# Binding an exposed strand of GTP pyrophosphokinase

An exposed β-strand poses two chemical problems at once. Its backbone needs hydrogen-bond partners in the right register, while the greasy side chains around it need a cover that fits without disturbing that pairing. Here the strand belongs to a GTP pyrophosphokinase from the Terrabacteria group, and the binder is a 92-residue miniprotein. All structures and effects described here come from computation, with no experimental measurement.

Target sequence: MPTKNLPVTTESALKEIRDSIGLRIVCGFVDDIYTLVELIRSFDDCKVVTEKDYIKNAKPNGYRSYHMIVEVETPYPDCLGNEQGSYFIEIQLRTIAMDSWASLEHQMKYKHDIKDPKRIVRELKRCADELASCDLTMQTIRNLIQESD

Starting design: RLLEIIVRPDEERVVRVDNVTVEVSEDEDGVRRVRIEIKGPNGITIIFNFPVLDGDFLVTVDDDPLTITVFPLGENYSPYVVTVDKLALLLQ

Backbone model:
């Protein structure tokens, strides 16, 4: 059986490219993100390979999200003959505000002939920082409501 | 079973049943993708995105437990499954 010339297939790409499968989870509150991170870490058949906390350490452009790459087991053999296959999934956890900012920033990158791109980058970052402040306030409001329970 | 879709080469589709949306389209790099969006009653939205590089695929979505299966179709394909059944707890 020749194994050295495996064809390029969807399965081969999924095993070699750790971010081929995307999972995005959009929540209302920042604390929900960290609760979900702990839940994902607790799964027995899901191994966390990397984690990047861009909420605590935002990217220079203001991007905020929590990233995880996980390896998930399947009940079927893979193309390499292992009795149980596995795949990588890139997980992005965001609030609604973080997701909205990321989506709009992405759309703006496809615009041509921007006259002052450095100013646009600065204003996008200012906007991201304002949204982060709003997320903190929304979290505080939920905490106050829960204390009344 | 919420959804069952056979995805064929060059096919673009949008299917919506209840709180689940499945979109088959081509991204900006020309890679075909299956996008599955699930809106939970708790205000959480889950979005899966799979590349579809070759052949026909069966995509299913089940709701007890929440399970997404992508199963290649054809005589010469090795079977594989992407199942995200433990994430159903996120929608409770």
């Amino acid at each position: 059986m020749p194994t050295k010339n495996l064809p390029v297939t969807t399965e081969s790409a999924l095993k070699e490219i750790r971010d081929s499968i995307g999972l995005r989870i959009v929540c209302g509150f920042v604390d929900d993100i960290y609760t979900l991170v702990e839940l994902i870490r607790s799964f027995d058949d899901c191994k966390v390979v990397t984690e990047k906390d861009y909420i605590k350490n935002a990217k220079p452009n203001g991007y905020r999200s929590y990233h995880m790459i996980v390896e998930v087991e399947t009940p079927y053999p893979d193309c390499l003959g292992n009795e149980q296959g596995s795949y990588f999934i890139e997980i992005q956890l965001r609030t609604i505000a973080m997701d909205s900012w990321a989506s709009l920033e992405h759309q703006m990158k496809y615009k041509h002939d921007i006259k002052d791109p450095k100013r646009i980058v600065r204003e996008l970052k200012r906007c991201a920082d304002e949204l982060a402040s709003c997320d903190l306030t929304m979290q505080t409001i939920r905490n106050l409501i829960q204390e009344s329970d | 079973r919420l959804l069952e879709i056979i995805v064929r080469p060059d096919e673009e589709r949008v299917v919506r049943v209840d709180n689940v949306t499945v979109e088959v389209s081509e991204d900006e790099d020309g890679v075909r993708r299956v996008r599955i969006e699930i809106k939970g009653p708790n205000g959480i939205t889950i979005i899966f995105n799979f590349p579809v590089l070759d052949g026909d695929f069966l995509v299913t979505v089940d709701d007890d437990p929440l399970t997404i299966t992508v199963f290649p179709l054809g005589e010469n394909y090795s079977p594989y499954v992407v199942t995200v059944d433990k994430l159903a707890l996120l929608l409770q």

In the starting model, binder strand 5 pairs through Thr45, Ile47 and Asn49 with the target's Val26, Arg24 and Gly22. Binder strand 8 lies against target Tyr76 and Tyr87, and the binder's helix rests on target Leu36 and Phe43. Each variant mutates the working design, the best so far, and is compared with it.

## Two loops at the interface

E28D+V84F comes out ahead in the prediction. Binder Val84 has no steady contact, whereas Phe84 reaches the target's Leu23, Phe43 and Ile89, a nonpolar patch well suited to an aromatic ring. In the other loop, Glu28 hydrogen-bonds to target His106 and Tyr110, which the shorter Asp28 only grazes in this model. Binder Lys86 also loses its salt bridge to target Asp45. The new packing plausibly outweighs these losses, though neither mutation is tested alone. Both are carried forward.

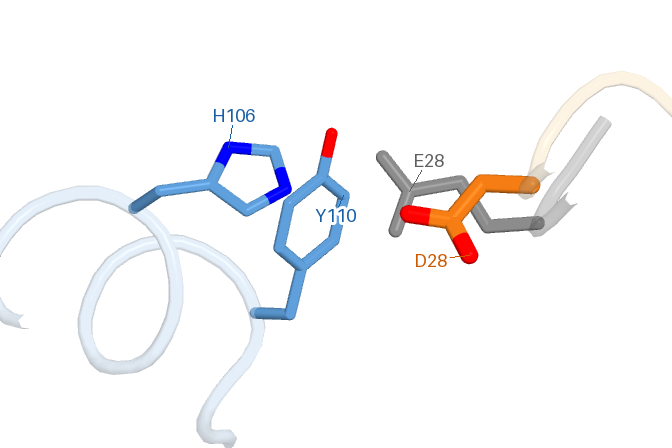
E28D beside target His106 and Tyr110, with the old side chain in gray, the new one in orange and target residues in blue. Only one of the repeated predictions is pictured each time, with dashes for its possible hydrogen bonds; the text follows the consensus of the predictions, so the two can differ.

## The paired strand and its surroundings

F50L+T83M is far inferior by the score. On strand 5, Leu50 still meets target Ile21 as Phe50 does, while position 83 on strand 8 stays marginal. Binder Ile44 loses target Cys27. Leucine may cover Ile21 less well than a flat ring, but the contacts hardly explain so large a drop.

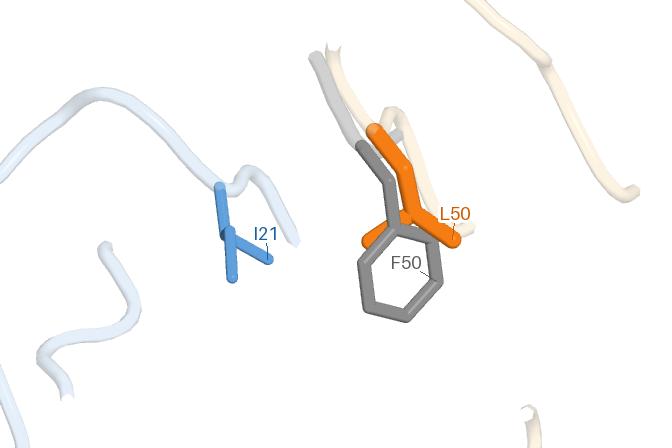
F50L next to target Ile21.

N42I+N49W leaves the prediction about level, so the working design stands. Loop position 42 has no steady contact either way. Trp49 keeps the backbone bond to target Gly22 and adds packing on Gly22, Leu23, Arg24 and Gln92. However, the pose shifts and binder Phe50 and Pro51 lose target Ile21, which may cancel the gain.

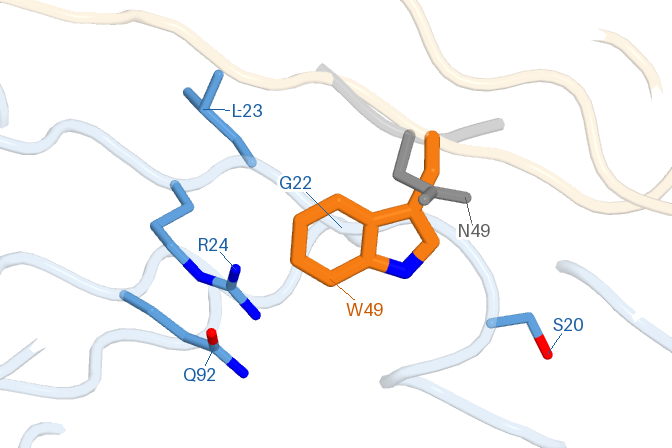
N49W with target Ser20, Gly22, Leu23, Arg24 and Gln92.

P51I+S78Y is expected to hurt. At the end of strand 5, Pro51 nestles against target Ile17, Ser20 and Ile21. Isoleucine, which has the backbone NH that proline lacks, gains a hydrogen bond to Ser20 but packs only on that residue. In a loop, Tyr78 trades serine's hydrogen bond to the target's Pro77 backbone for packing on target Asp78 and Cys79.

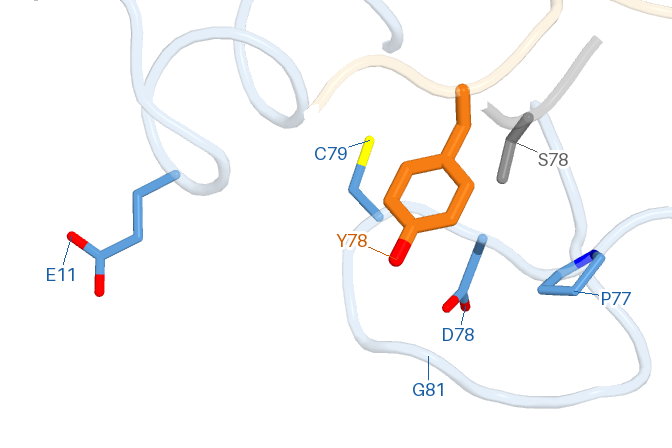
S78Y near target Glu11, Pro77, Asp78, Cys79 and Gly81.

## Around the helix

Y77F+D85F is less likely to bind, by the model. Loop position 77 makes no steady contact before or after. In the helix, Phe85 removes a negative charge near target Asp45 and packs on target Leu23, Phe43 and Ile91. That looks attractive, but the pose shifts, pulling binder Ile44 off target Cys27 and Pro51 off target Ile21. Another ring beside Phe84 may be more than this patch can comfortably hold.

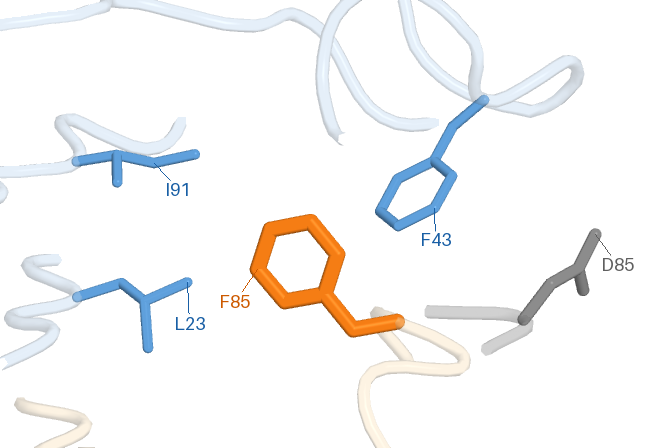
D85F with target Leu23, Phe43 and Ile91, the old binder laid onto the new pose.

F71L+L87N falls behind in the prediction. Phe71, on strand 7, packs on target Tyr76, and the helix's Leu87 on target Ile25; neither replacement holds a steady contact. The binder moves, and Phe84 loses target Leu23. A polar amide is probably a poor substitute for leucine against isoleucine.

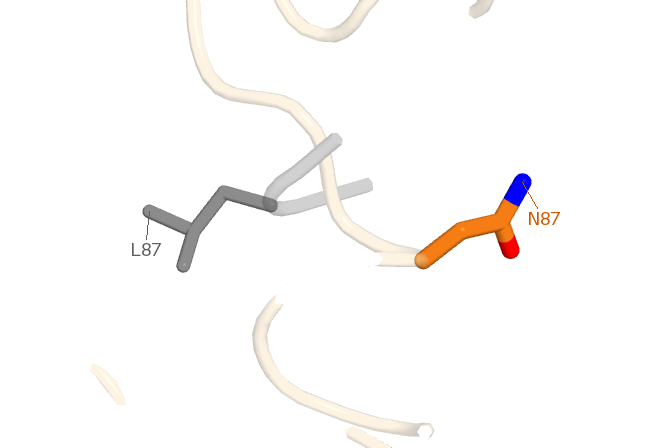
L87N, with the old binder laid onto the new pose and no target residue close enough to draw.

## Along the strand pairing

I44L+P51T is inferior by the score. In the loop before strand 5, Ile44 packs on target Cys27, which Leu44 merely brushes. Thr51 makes the same backbone bond to target Ser20 as Ile51, but gives up proline's packing. Both results suggest that this bond does not repay the lost nonpolar contact, although each comes with a second mutation.

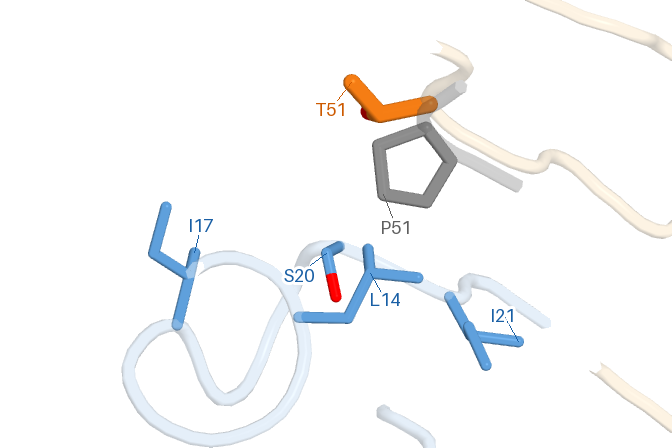
P51T among target Leu14, Ile17, Ser20 and Ile21.

N49D+T83V is expected to hurt binding. Asp49 keeps the backbone bond to target Gly22, and Val83 gains packing on target Tyr76. Yet the pose shifts: binder Pro79 loses Tyr76, Pro51 loses target Ile21, and binder Arg35 ends up near target Arg24, where the positive charges could repel.

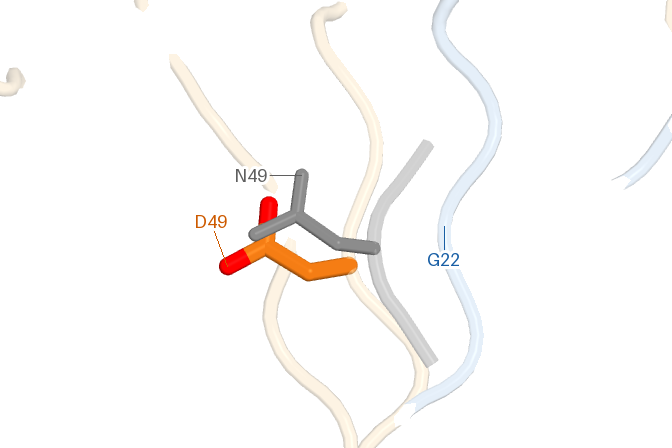
N49D beside target Gly22.

G43N+Y77F scores about the same and is not kept. Like glycine, the loop residue Asn43 only skims target Val26, Cys27 and Ile96, and Phe77 again has no steady partner. In a shifted pose, binder Ile46 gains target Ile25 while Pro51 and Tyr80 lose target Ile21. Since Y77F is tolerated here, D85F is the likelier culprit in the earlier pair.

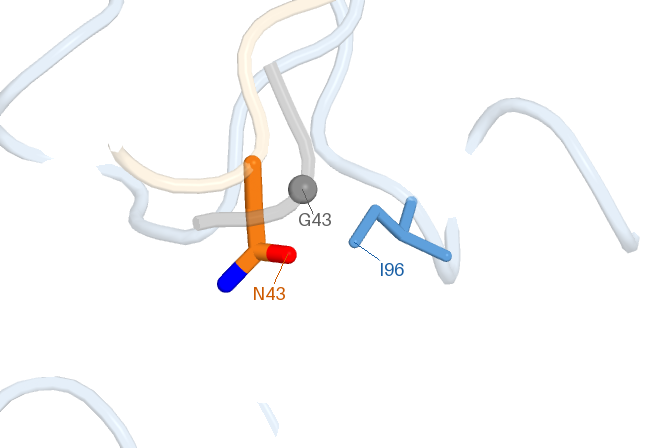
G43N near target Ile96.

With I44E+E75A, the model finds binding less likely. Glu44 replaces snug packing on target Cys27 with glancing contact, and the pose moves. Loop position 75 has no steady contact in either form, so the loss of isoleucine is the more plausible cause.

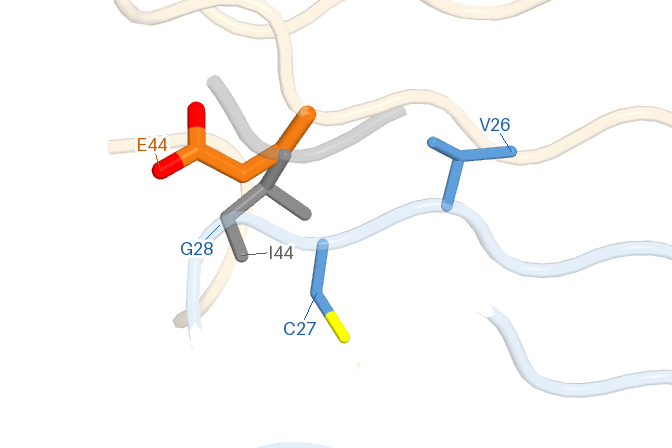
I44E alongside target Val26, Cys27 and Gly28.

## The nonpolar patches

F84M+L87V comes out behind in the prediction. Met84 holds none of phenylalanine's contacts with target Leu23, Phe43 and Ile89, and the shorter Val87 no longer reaches target Ile25. The pose also shifts, perhaps because neighboring anchors loosen together.

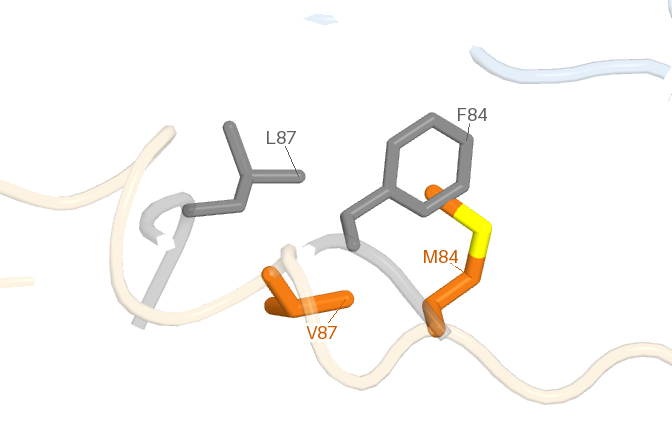
F84M+L87V, with the old binder laid onto the new pose and no target residue near enough to show.

L53T+F84M makes no real difference to the score, and the working design stays. Loop position 53 has no steady contact either way. With Leu87 present, Met84 packs on target Leu23 and Phe43, losing only Ile89. A flexible hydrophobe can apparently stand in for the ring, which points to L87V, alone or combined with Met84, as the previous variant's problem.

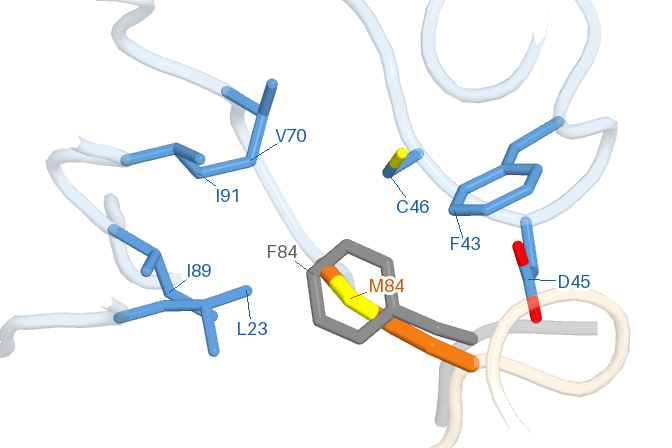
F84M with target Leu23, Phe43, Asp45, Cys46, Val70, Ile89 and Ile91.

F50W+D85N is expected to hurt. Trp50 still packs on target Ile21, Asn85 removes the like charge near target Asp45, and binder Lys86 gains a salt bridge to target Asp44. But binder Tyr80, Val82 and Leu87 lose target Ile21, Ile89 and Ile25, respectively. The larger ring may crowd its neighbors.

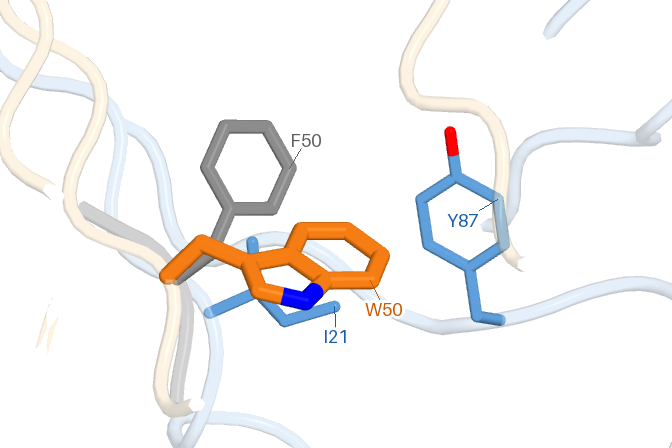
F50W with target Ile21 and Tyr87.

## Strands 4 and 8

V31R+P79F is superior by the score. Position 31, on strand 4, has no steady contact as valine or arginine. On strand 8, Pro79 packs on target Tyr76, while Phe79 only grazes target Tyr87, and binder Ser78 loses its bond to the target's Pro77 backbone. These contacts do not explain the gain, which might arise within the binder's own fold. Both mutations join the working design.

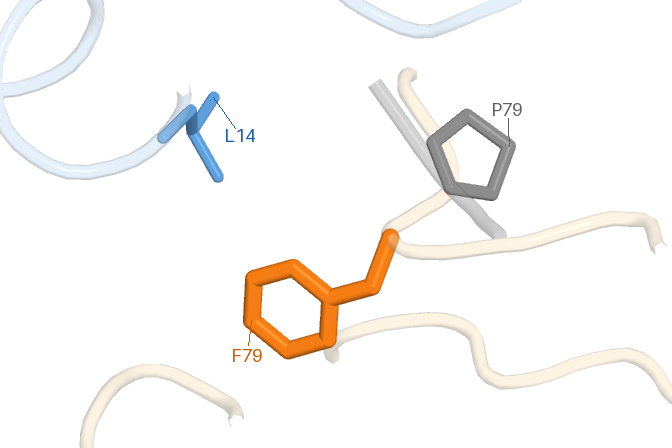
P79F near target Leu14, the old binder laid onto the new pose.

V34I+T83L is less likely to bind, by the model. Neither position 34 on strand 4 nor position 83 on strand 8 holds a steady contact before or after. Binder Tyr77 even gains packing on target Asp78, so the interface offers no clear explanation.

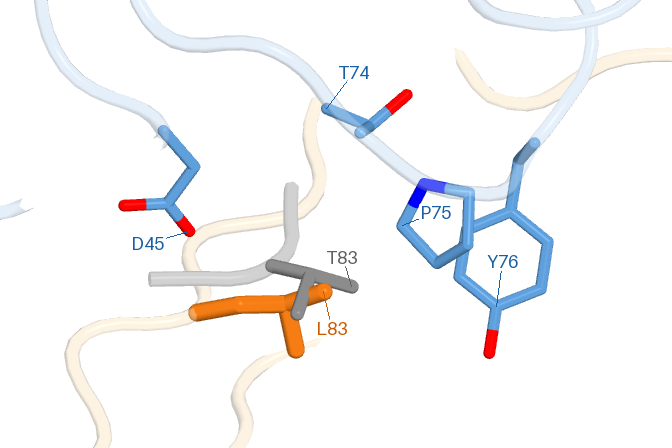
T83L near target Asp45, Thr74, Pro75 and Tyr76.

## Side chains flanking the paired backbone

I47T+L90Q comes out far behind in the prediction. On strand 5, Thr47 keeps the backbone bond to target Arg24 but loses isoleucine's packing on that residue. In the helix, Gln90 meets target Leu39 instead of Ile25 and Leu36. Binder Asp28, which hydrogen-bonds to target Tyr110 in the working design, loses that bond. Making both hydrophobes polar probably strips away cover that backbone pairing cannot replace.

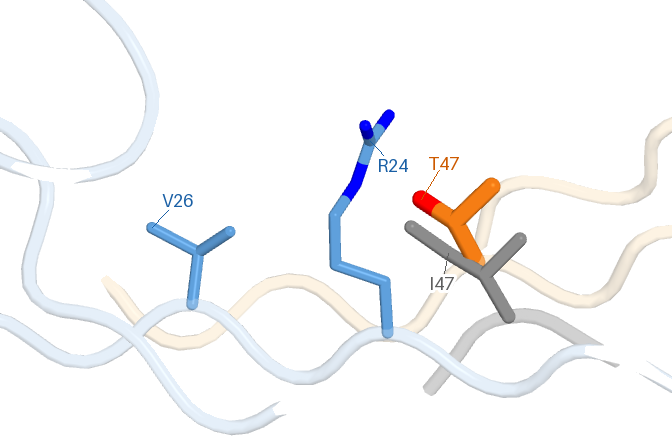
I47T beside target Arg24 and Val26.

R33Q+I46M is inferior by the score. On strand 4, Gln33 lacks arginine's hydrogen bond to the target's Ser20 backbone. On strand 5, Met46 packs on target Leu23 and Ile25, where isoleucine makes little contact, but binder Phe84 loses target Leu23 and Phe43. Methionine may simply compete with the ring for space.

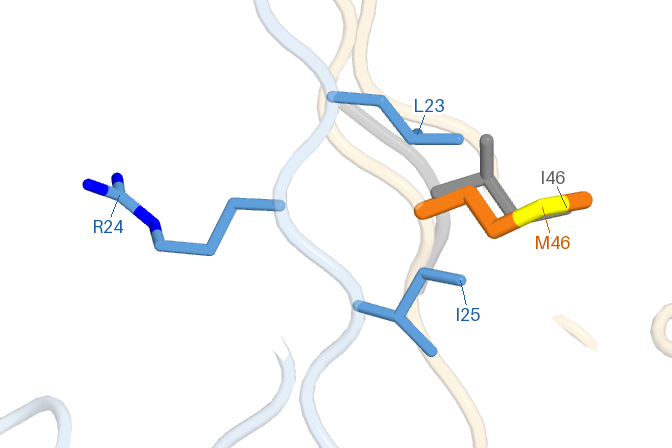
I46M with target Leu23, Arg24 and Ile25.

I44Q+V82I is expected to hurt. Gln44 loses the packing on target Cys27, as leucine and glutamate do at this position. On strand 8, Ile82 keeps target Tyr87 but loses valine's contact with Ile89, despite being larger. Binder Asp28 again loses its bond to target Tyr110.

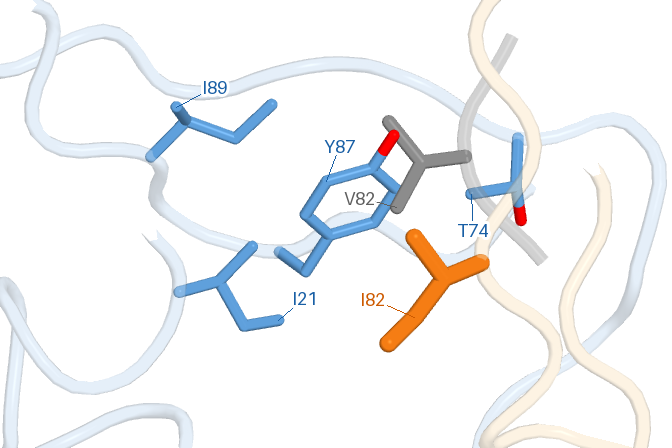
V82I among target Ile21, Thr74, Tyr87 and Ile89.

## What this target wants

The best design carries E28D+V31R+P79F+V84F. It is far superior to the start by the score, and its interface is predicted with confidence.

Final design: RLLEIIVRPDEERVVRVDNVTVEVSEDDDGRRRVRIEIKGPNGITIIFNFPVLDGDFLVTVDDDPLTITVFPLGENYSFYVVTFDKLALLLQ

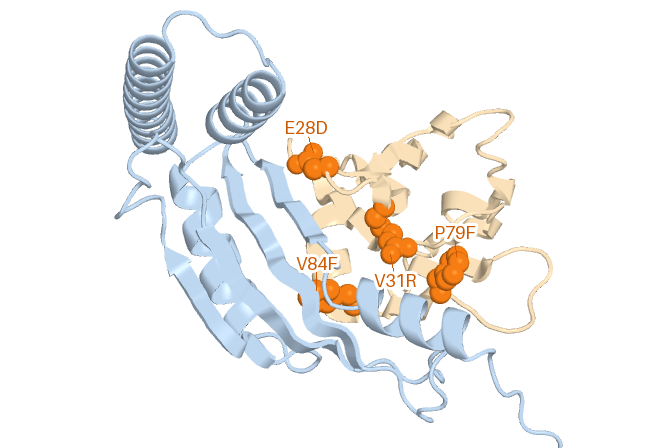
The final complex, with the target in pale blue, the binder in pale orange and side chains that differ from the start as orange spheres.

The predictions favor backbone pairing from binder positions 45, 47 and 49 to target Val26, Arg24 and Gly22, surrounded by well-fitted hydrophobes. Along that strand, they favor Ile44 on target Cys27, Ile47 on target Arg24, Phe50 on target Ile21 and Pro51 against target Ser20. Binder Phe48 covers target Leu23, while Tyr80 and Val82 cover target Tyr87 and its neighbors.

Position 84 appears to need a large nonpolar side chain, phenylalanine or methionine, against target Leu23 and Phe43. Leucines at binder positions 87 and 90 suit target Ile25 and Leu36. At the rim, binder Arg33 and Asp28 hydrogen-bond to the target's Ser20 backbone and Tyr110.

Because the mutations come in pairs, single-position preferences remain inferences. Still, the predictions argue against polar residues at binder positions 44, 47, 87 and 90, against resizing Phe50, and against new contacts that displace established packing.